The starting design is an 84-residue helical minibinder that rests its first and third helices against a largely helical face of its target, a bacterial transcriptional regulator of the ArsR family.

Target: MMDRSQVEKISKALADETRLMIFEAISGKAEMNCGEIVELRGITPATVSHHLKILQEAGLIECHRSGQFVYSSALRNTIKEYTRALSRMARGGKSSSSRRVSMRGH

Starting design: QSDSELAKEFFKALIDLLKFFKRKNPEKAKETDALIESLKAEEEIAKALAEAEARAGLPGQGRAPAYFVFALHALRRVMLFLSQ

The predicted pose of the binder on its target:
């Protein structure tokens, strides 16, 4: 279950227009290298690297180095968990889980 | 779970969050309602675009589905609104 620190980190990561557009582009592909992102936004490699780091630290993407290139791919499960966390917040934090935990003593 | 189902849940979560915010901040009810109505209108546009893409065979060619893209932009608008 996603904690509030992670929810805040994701929200801040997606509040920037350029960073949102980068994440949008990555989400449309299995993976995307940094050169493709530079061409897409017409921004410097250093600026792209900055945005990718923020997205990675928020858990929205994973990055892998292959040779000279860094490849990024979207982590859809993070968005699913984030959506569930927003829904819980909208209900005032109460959760009527259909699954009960019957364990005692811990 | 498809991207369309996730996007639908995402829009619902955002709207429900705004309704919760409205209850806690009644002095902002007018602005909050305006944003809720705007998101509902945007979701309808997103659904129509997604249906058109499906009929034309366009989605999945290295692009995220329109419905999902609209949900992300709706998120940004909501987060900026709540941070004011």
């Amino acid at each position: 279950m996603m904690d509030r620190s992670q929810v805040e980190k994701i929200s801040k990561a997606l509040a920037d227009e350029t960073r949102l557009m980068i994440f949008e582009a990555i989400s449309g592909k299995a993976e995307m290298n940094c050169g493709e992102i530079v061409e897409l936004r017409g921004i410097t490699p250093a600026t792209v690297s900055h945005h990718l780091k923020i997205l990675q630290e928020a858990g929205l993407i994973e990055c892998h180095r292959s040779g000279q290139f860094v490849y990024s791919s979207a982590l859809r499960n993070t968005i699913k968990e984030y959506t569930r966390a927003l829904s819980r917040m909208a209900r005032g934090g109460k959760s009527s889980s259909s699954r009960r935990v019957s364990m005692r003593g811990h | 779970q498809s991207d369309s189902e996730l996007a639908k849940e995402f829009f619902k979560a955002l709207i429900d969050l705004l309704k919760f915010f409205k209850r806690k901040n009644p002095e902002k009810a007018k602005e909050t309602d305006a944003l809720i109505e705007s998101l509902k209108a945007e979701e309808e546009i997103a659904k129509a675009l997604a249906e058109a893409e499906a009929r034309a065979g366009l989605p999945g060619q290295g692009r995220a589905p329109a419905y999902f893209v609209f949900a992300l932009h709706a998120l940004r608008r909501v987060m900026l609104f709540l941070s004011q």

On the binder's first helix, Asp3 forms a salt bridge with target Arg76, while Leu6, Phe10, Leu17 and Phe20 lie along the target from Ile79 to Gly92. On the third helix, Val69, Leu72, His73, Leu75, Arg76 and Met79 mostly cover the target from Ser11 to Glu24. Between these helices, binder Arg63 makes a backbone hydrogen bond with target Gly28.

All structures here are computed, and the effect of each sequence change is inferred from how a model rates the interface, with nothing measured. Each design mutates the best binder so far, the incumbent, and is compared with it.

What do Gly62Glu, Arg63Glu and Leu72Val do to the starting design?

Prediction: The design comes out behind. Leu72 lies against target Leu20, Phe23 and Glu24, whereas the shorter valine gives up Leu20 and meets Ser27. The binder shifts, trading its loop's backbone bond to target Gly28 for one to Ala30, and the Asp3 salt bridge for one between binder Glu9 and target Arg84. Reduced hydrophobic packing may contribute, though the loop mutations could matter too.

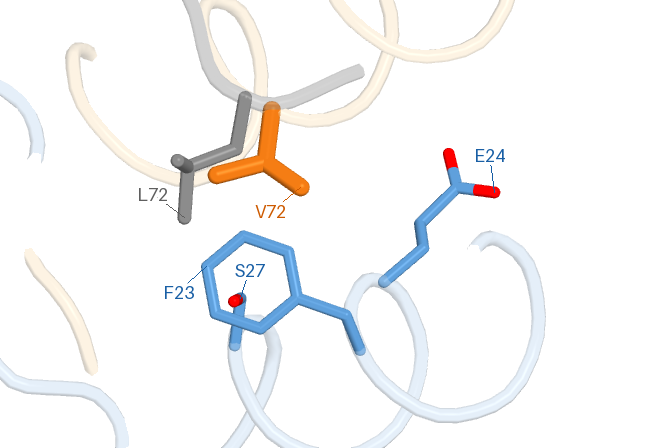
Leu72Val beside target Phe23, Glu24 and Ser27, with the old binder laid onto the new pose, the old side chain gray, the new one orange and target residues blue. These views use one predicted model apiece and draw its polar contacts as dashes; the text counts only contacts that most of the models share.

How does the binder fare with Phe20Tyr, Arg63Lys and Leu72Lys?

Prediction: It ranks far worse, and the model cannot place it reliably. With no trustworthy new contacts to read, one suspect is Lys72, which brings a charge to a site that packed against the target's nonpolar Leu20 and Phe23.

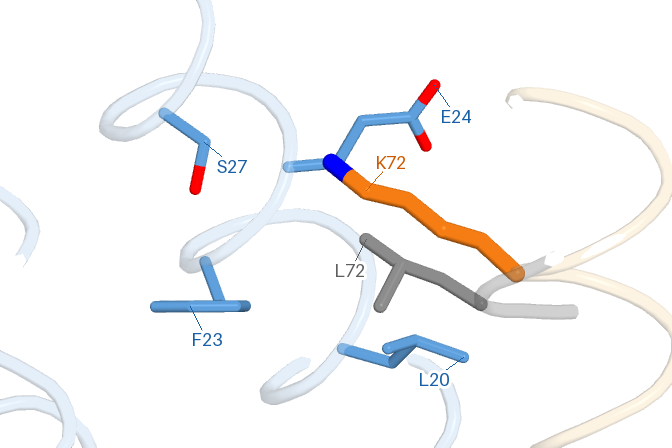
Leu72Lys with target Leu20, Phe23, Glu24 and Ser27.

What about Phe20Tyr with His73Ile and Met79Arg?

Prediction: This design scores below the incumbent. His73 packs against target Leu20 and Met21 and hydrogen bonds to Glu24, a bond isoleucine's side chain cannot make. Neither Ile73 nor Arg79, whose predecessor touched target Ser11, keeps a stable contact. The binder slides, and the ring at position 20 moves from target Ala90 and Gly92 to Lys94. The third helix's loosened hold plausibly explains the drop.

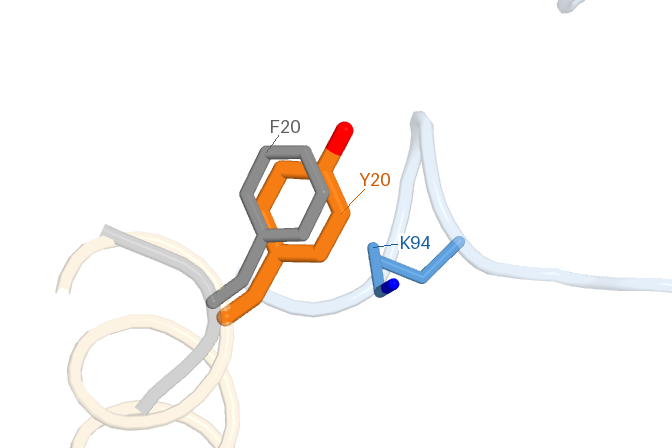
Phe20Tyr near target Lys94, with the old binder laid onto the new pose.

What happens when Glu9Asp, Phe20Tyr and Glu51Lys are combined?

Prediction: The design comes out ahead and becomes the incumbent, carrying all three mutations forward. Tyr20 covers target Ala90 and Gly92 as phenylalanine did, Asp9 still only grazes target Thr83, and position 51, on the second helix, remains without a lasting target contact. Binder Asp3 adds packing to its salt bridge with target Arg76, but such small differences do not really explain the gain.

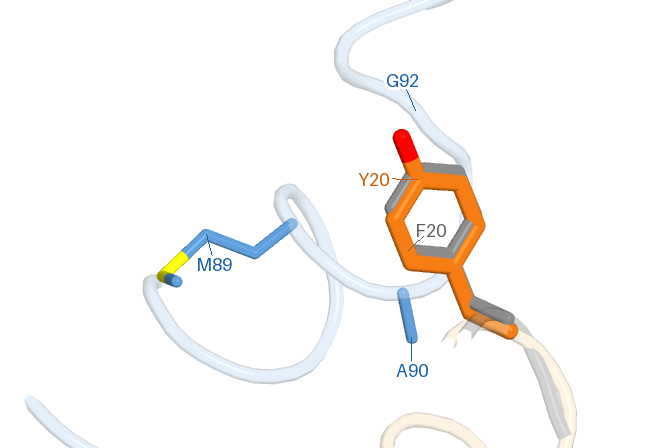
Phe20Tyr with target Met89, Ala90 and Gly92.

Where do Ala13Val, Arg63Ser and Val69Ile leave the new incumbent?

Prediction: The mutant falls far behind, with no dependable docking arrangement. In the incumbent, Ala13 skims target Thr83, Leu86 and Ser87, Val69 rests on target Glu24, and Arg63 only brushes target Gly28. Larger branched side chains at 13 and 69 might crowd the interface, but that remains a guess.

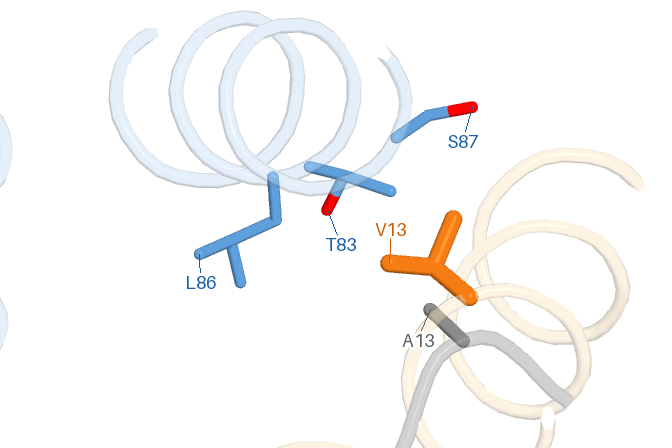
Ala13Val with target Thr83, Leu86 and Ser87.

What is the effect of Phe68Trp and Phe81Tyr?

Prediction: The pair is predicted to destabilize the complex. Tryptophan keeps phenylalanine's packing on target Ser27, adds a hydrogen bond to it and reaches target Ile79. Position 81 has no settled target contact with either ring. Elsewhere, binder Asp3 loses its packing on target Arg76, and binder Ala64 its packing on Ser27. Given what Trp68 gains, the contacts do not clearly account for the decline.

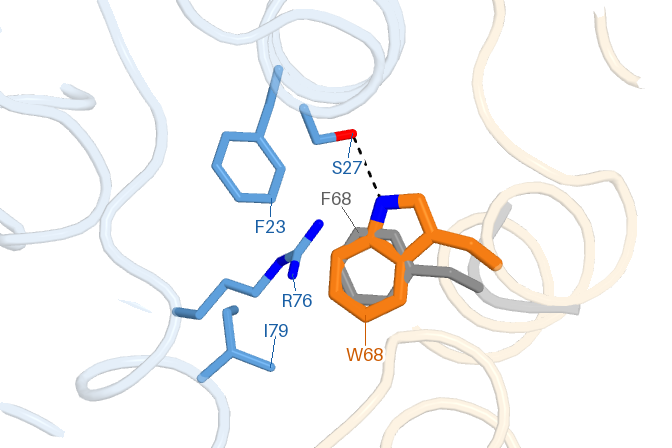
Phe68Trp with target Phe23, Ser27, Arg76 and Ile79.

How do Leu6Ile, Ala64Val and Met79Ile compare?

Prediction: The design ranks about level, and the incumbent stays. Ile6 keeps target Lys80 but exchanges Ile79 for Arg76. Val64 adds target Gly28 to the Ser27 contact, and the binder's Ile79 touches target Ser11 as methionine did. These nonpolar swaps seem to be tolerated, or their effects cancel.

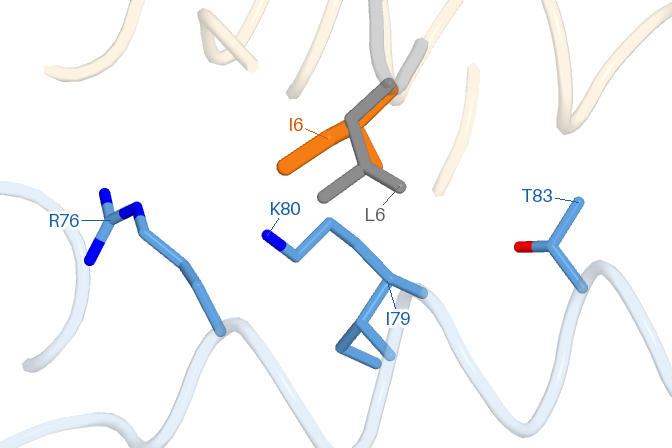
Leu6Ile with target Arg76, Ile79, Lys80 and Thr83.

What follows from Gln1Asp, Asp3Tyr and Leu72Ile?

Prediction: Predicted affinity decreases sharply. Tyr3 packs on target Arg76 and hydrogen bonds to the backbone of target Ser27, but lacks the charge for a salt bridge. Ile72, branched closer to the backbone than leucine, retains target Leu20 and loses Phe23 and Glu24. Position 1 gives up only a glancing touch on target Lys80, so the other two mutations are the likelier causes.

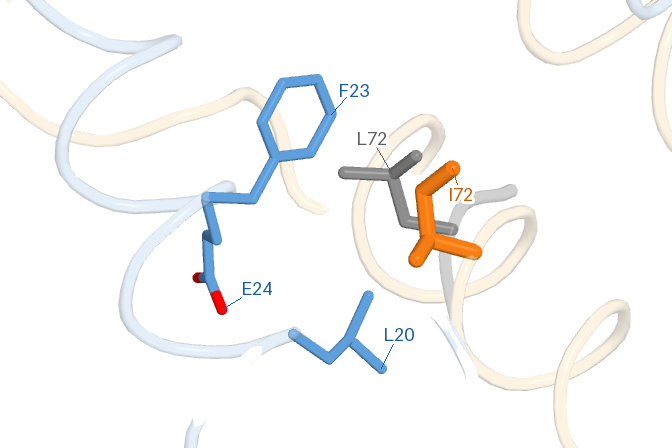
Leu72Ile with target Leu20, Phe23 and Glu24.

How does the complex respond to Arg63Thr and Leu72Phe?

Prediction: It scores far below the incumbent, and the binder's placement becomes uncertain. An aromatic ring may be too bulky for the space leucine fills against target Leu20, Phe23 and Glu24. Smaller, charged, differently branched and larger replacements at 72 have now all fared worse, suggesting a need for leucine's shape, although each came with other mutations.

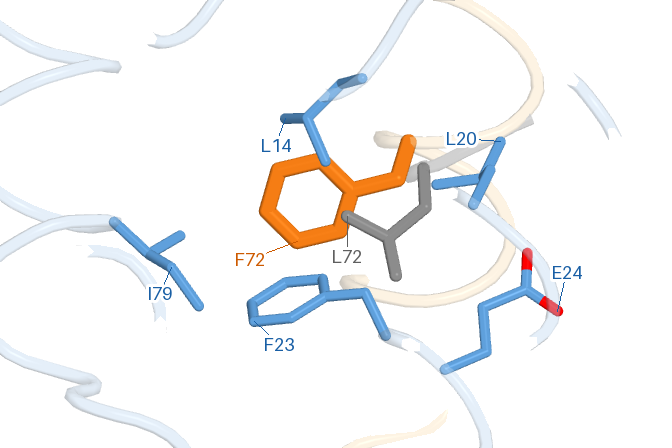
Leu72Phe with target Leu14, Leu20, Phe23, Glu24 and Ile79.

What do Ala13Ser, Leu14Met and Arg63Ser bring?

Prediction: The design ranks much worse. Ser13 turns alanine's light contact into hydrogen bonds with target Ser87 and the backbone of Thr83. Met14 loses leucine's faint touch on target Leu86, and position 63 still grazes target Gly28. The contacts leave so large a drop unexplained, though a partly buried hydroxyl must pay for shedding water, so new hydrogen bonds need not be a net gain.

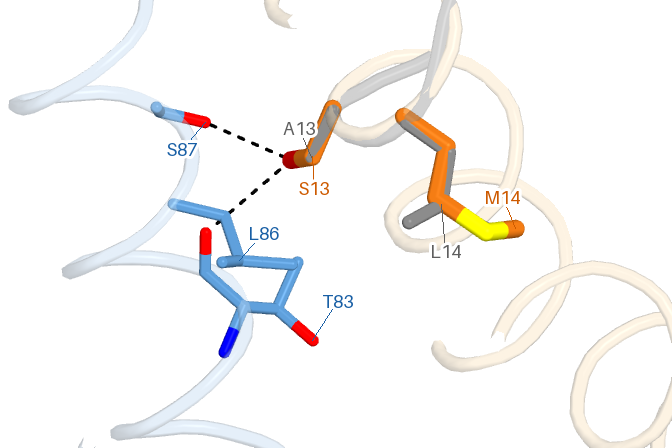
Ala13Ser and Leu14Met with target Thr83, Leu86 and Ser87.

What happens with Phe10Leu and Phe68Trp?

Prediction: Predicted affinity increases, and both mutations pass into a new incumbent. Leu10 keeps target Thr83 while releasing Tyr82. Trp68 again hydrogen bonds to target Ser27, as its ring NH allows, and extends to target Ile79. Binder Met79 now also reaches target Leu86.

Trp68 made the same contacts in the design with Phe81Tyr, which lost ground, so it cannot simply take the credit. The smaller residue at 10 may let the helices settle around the larger one at 68, or may help independently.

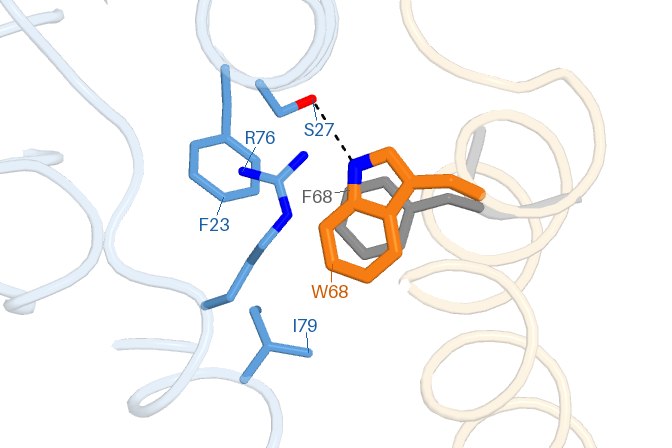
Phe68Trp with target Phe23, Ser27, Arg76 and Ile79.

How do Leu10Asp and His73Leu play out?

Prediction: The design lands far behind, without a credible binding pose. Aspartate puts a charge where Leu10 packed on target Thr83, near the hydrophobic Ile79 and Leu86. Leucine at 73 cannot replace histidine's hydrogen bond to target Glu24. Either mismatch could be responsible.

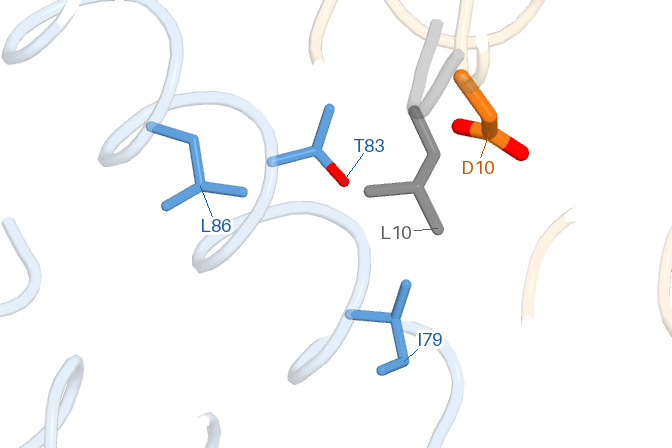
Leu10Asp with target Ile79, Thr83 and Leu86, the variant laid onto the earlier design's pose.

And Leu10Thr together with Asp16Asn?

Prediction: These are predicted to destabilize the complex greatly. The binder docks differently, with Thr10 leaving target Thr83 to hydrogen bond with Ser11. Asn16, whose predecessor just brushed target Ala90, bonds to the backbone of target Leu14 and Ala15 and packs on Glu17. As with aspartate, a small polar residue at 10 may be unable to hold the first helix in place.

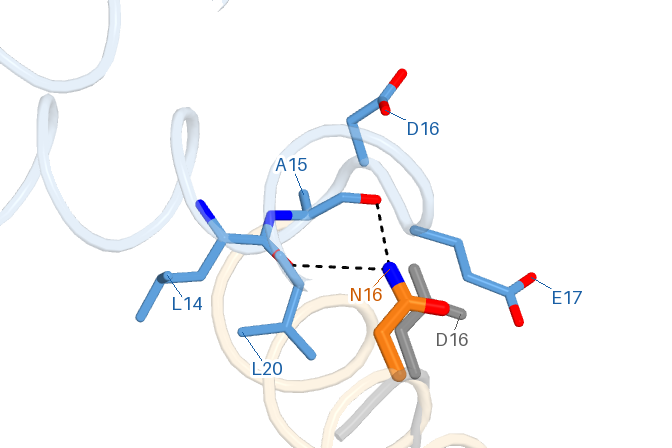
Asp16Asn with target Leu14, Ala15, Asp16, Glu17 and Leu20, the old binder laid onto the new pose.

What comes of Ser38Lys, Ala64Pro and Phe81Tyr?

Prediction: The ranking is essentially unchanged, and the incumbent is kept. Pro64, in the loop, presses on target Glu24 and Gly28, which alanine only skirted. Positions 38 and 81 make no persistent target contact before or after. The extra loop packing brings no evident advantage in this combination.

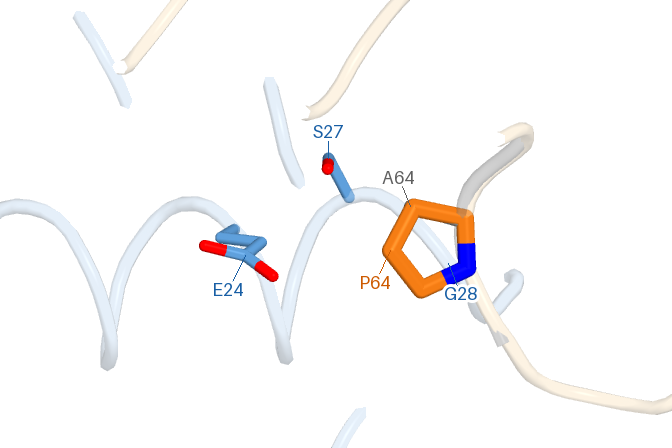
Ala64Pro with target Glu24, Ser27 and Gly28.

How do Leu10Phe, Arg63Glu and His73Met perform?

Prediction: The design scores well below the incumbent, and no convincing pose emerges. Phe10 restores a ring that earlier designs accommodated against target Tyr82 and Thr83, so it is unlikely to be the whole explanation. Met73 removes the hydrogen-bond donor facing target Glu24, and Glu63 reverses the charge beside target Gly28. Both are plausible contributors.

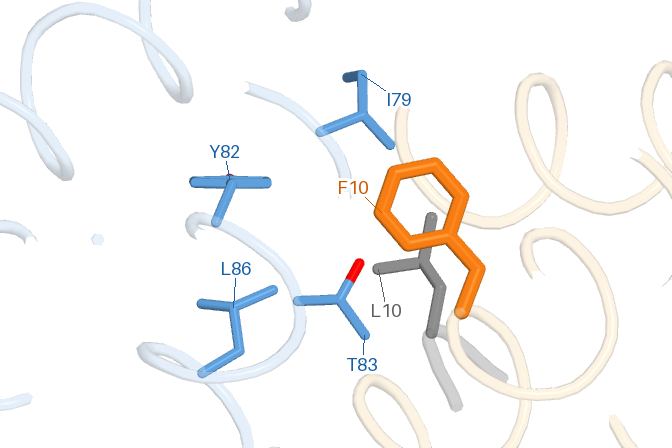
Leu10Phe with target Ile79, Tyr82, Thr83 and Leu86.

What is the result of Leu6Arg, Asp16Glu and Leu17Phe?

Prediction: The design ranks far worse. Arg6 abandons leucine's packing on target Ile79 and Lys80 and brings its positive charge close to target Arg76. Glu16 gains a hydrogen bond to target Ser87 and a salt bridge to Arg91, while Phe17 keeps target Met89 and swaps Ala90 for Leu86. Binder Tyr20, Trp68 and Met79 each lose some packing. Repulsion and poorer fit probably outweigh the new polar contacts.

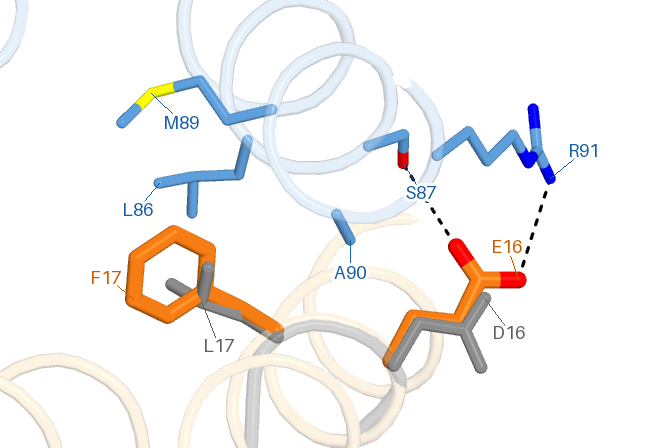
Leu17Phe and Asp16Glu with target Leu86, Ser87, Met89, Ala90 and Arg91.

The best design overall carries Glu9Asp, Phe10Leu, Phe20Tyr, Glu51Lys and Phe68Trp. It ranks far better than the start, and its interface is predicted with confidence.

Final design: QSDSELAKDLFKALIDLLKYFKRKNPEKAKETDALIESLKAEEEIAKALAKAEARAGLPGQGRAPAYWVFALHALRRVMLFLSQ

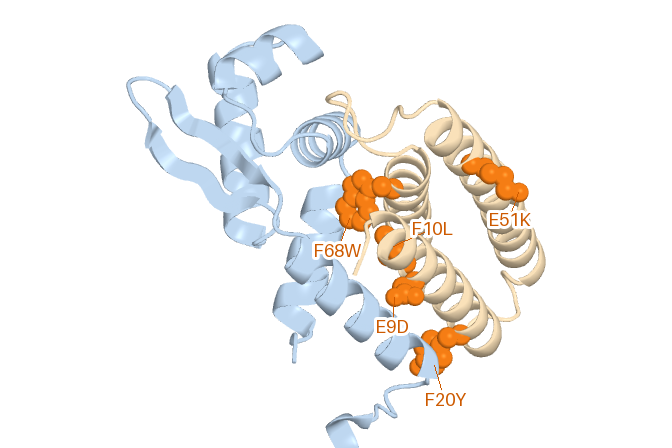
The whole final complex, with the target pale blue, the binder pale orange and side chains that differ from the start as orange spheres.

For this target, the predictions favor two closely packed helices with a few well-placed polar groups. On the binder's first helix, that means an acid at 3 facing target Arg76, an aliphatic residue at 6 beside target Lys80, leucines at 10 and 17 against target Thr83 and Met89, and an aromatic ring at 20 over target Ala90 and Gly92.

On the third helix, they favor Leu72 against target Leu20 and Phe23, His73 bonding to target Glu24, and Trp68 at target Ser27 and Ile79 when paired with Leu10. Val69 and a nonpolar residue at 79 complete the packing. Binder Leu75, on target Leu14 and Tyr82, and binder Arg76, bonded to the backbone of target Ala15, also carry the interface but were never varied.

The predictions argue against reshaping Leu72, replacing His73 with a nonpolar residue, making position 10 polar or putting a positive charge at 6. Ala13 and Arg63 also look safer left alone, since every design altering them falls behind despite their light contacts. Because the mutations always came in groups, each of these preferences is an inference.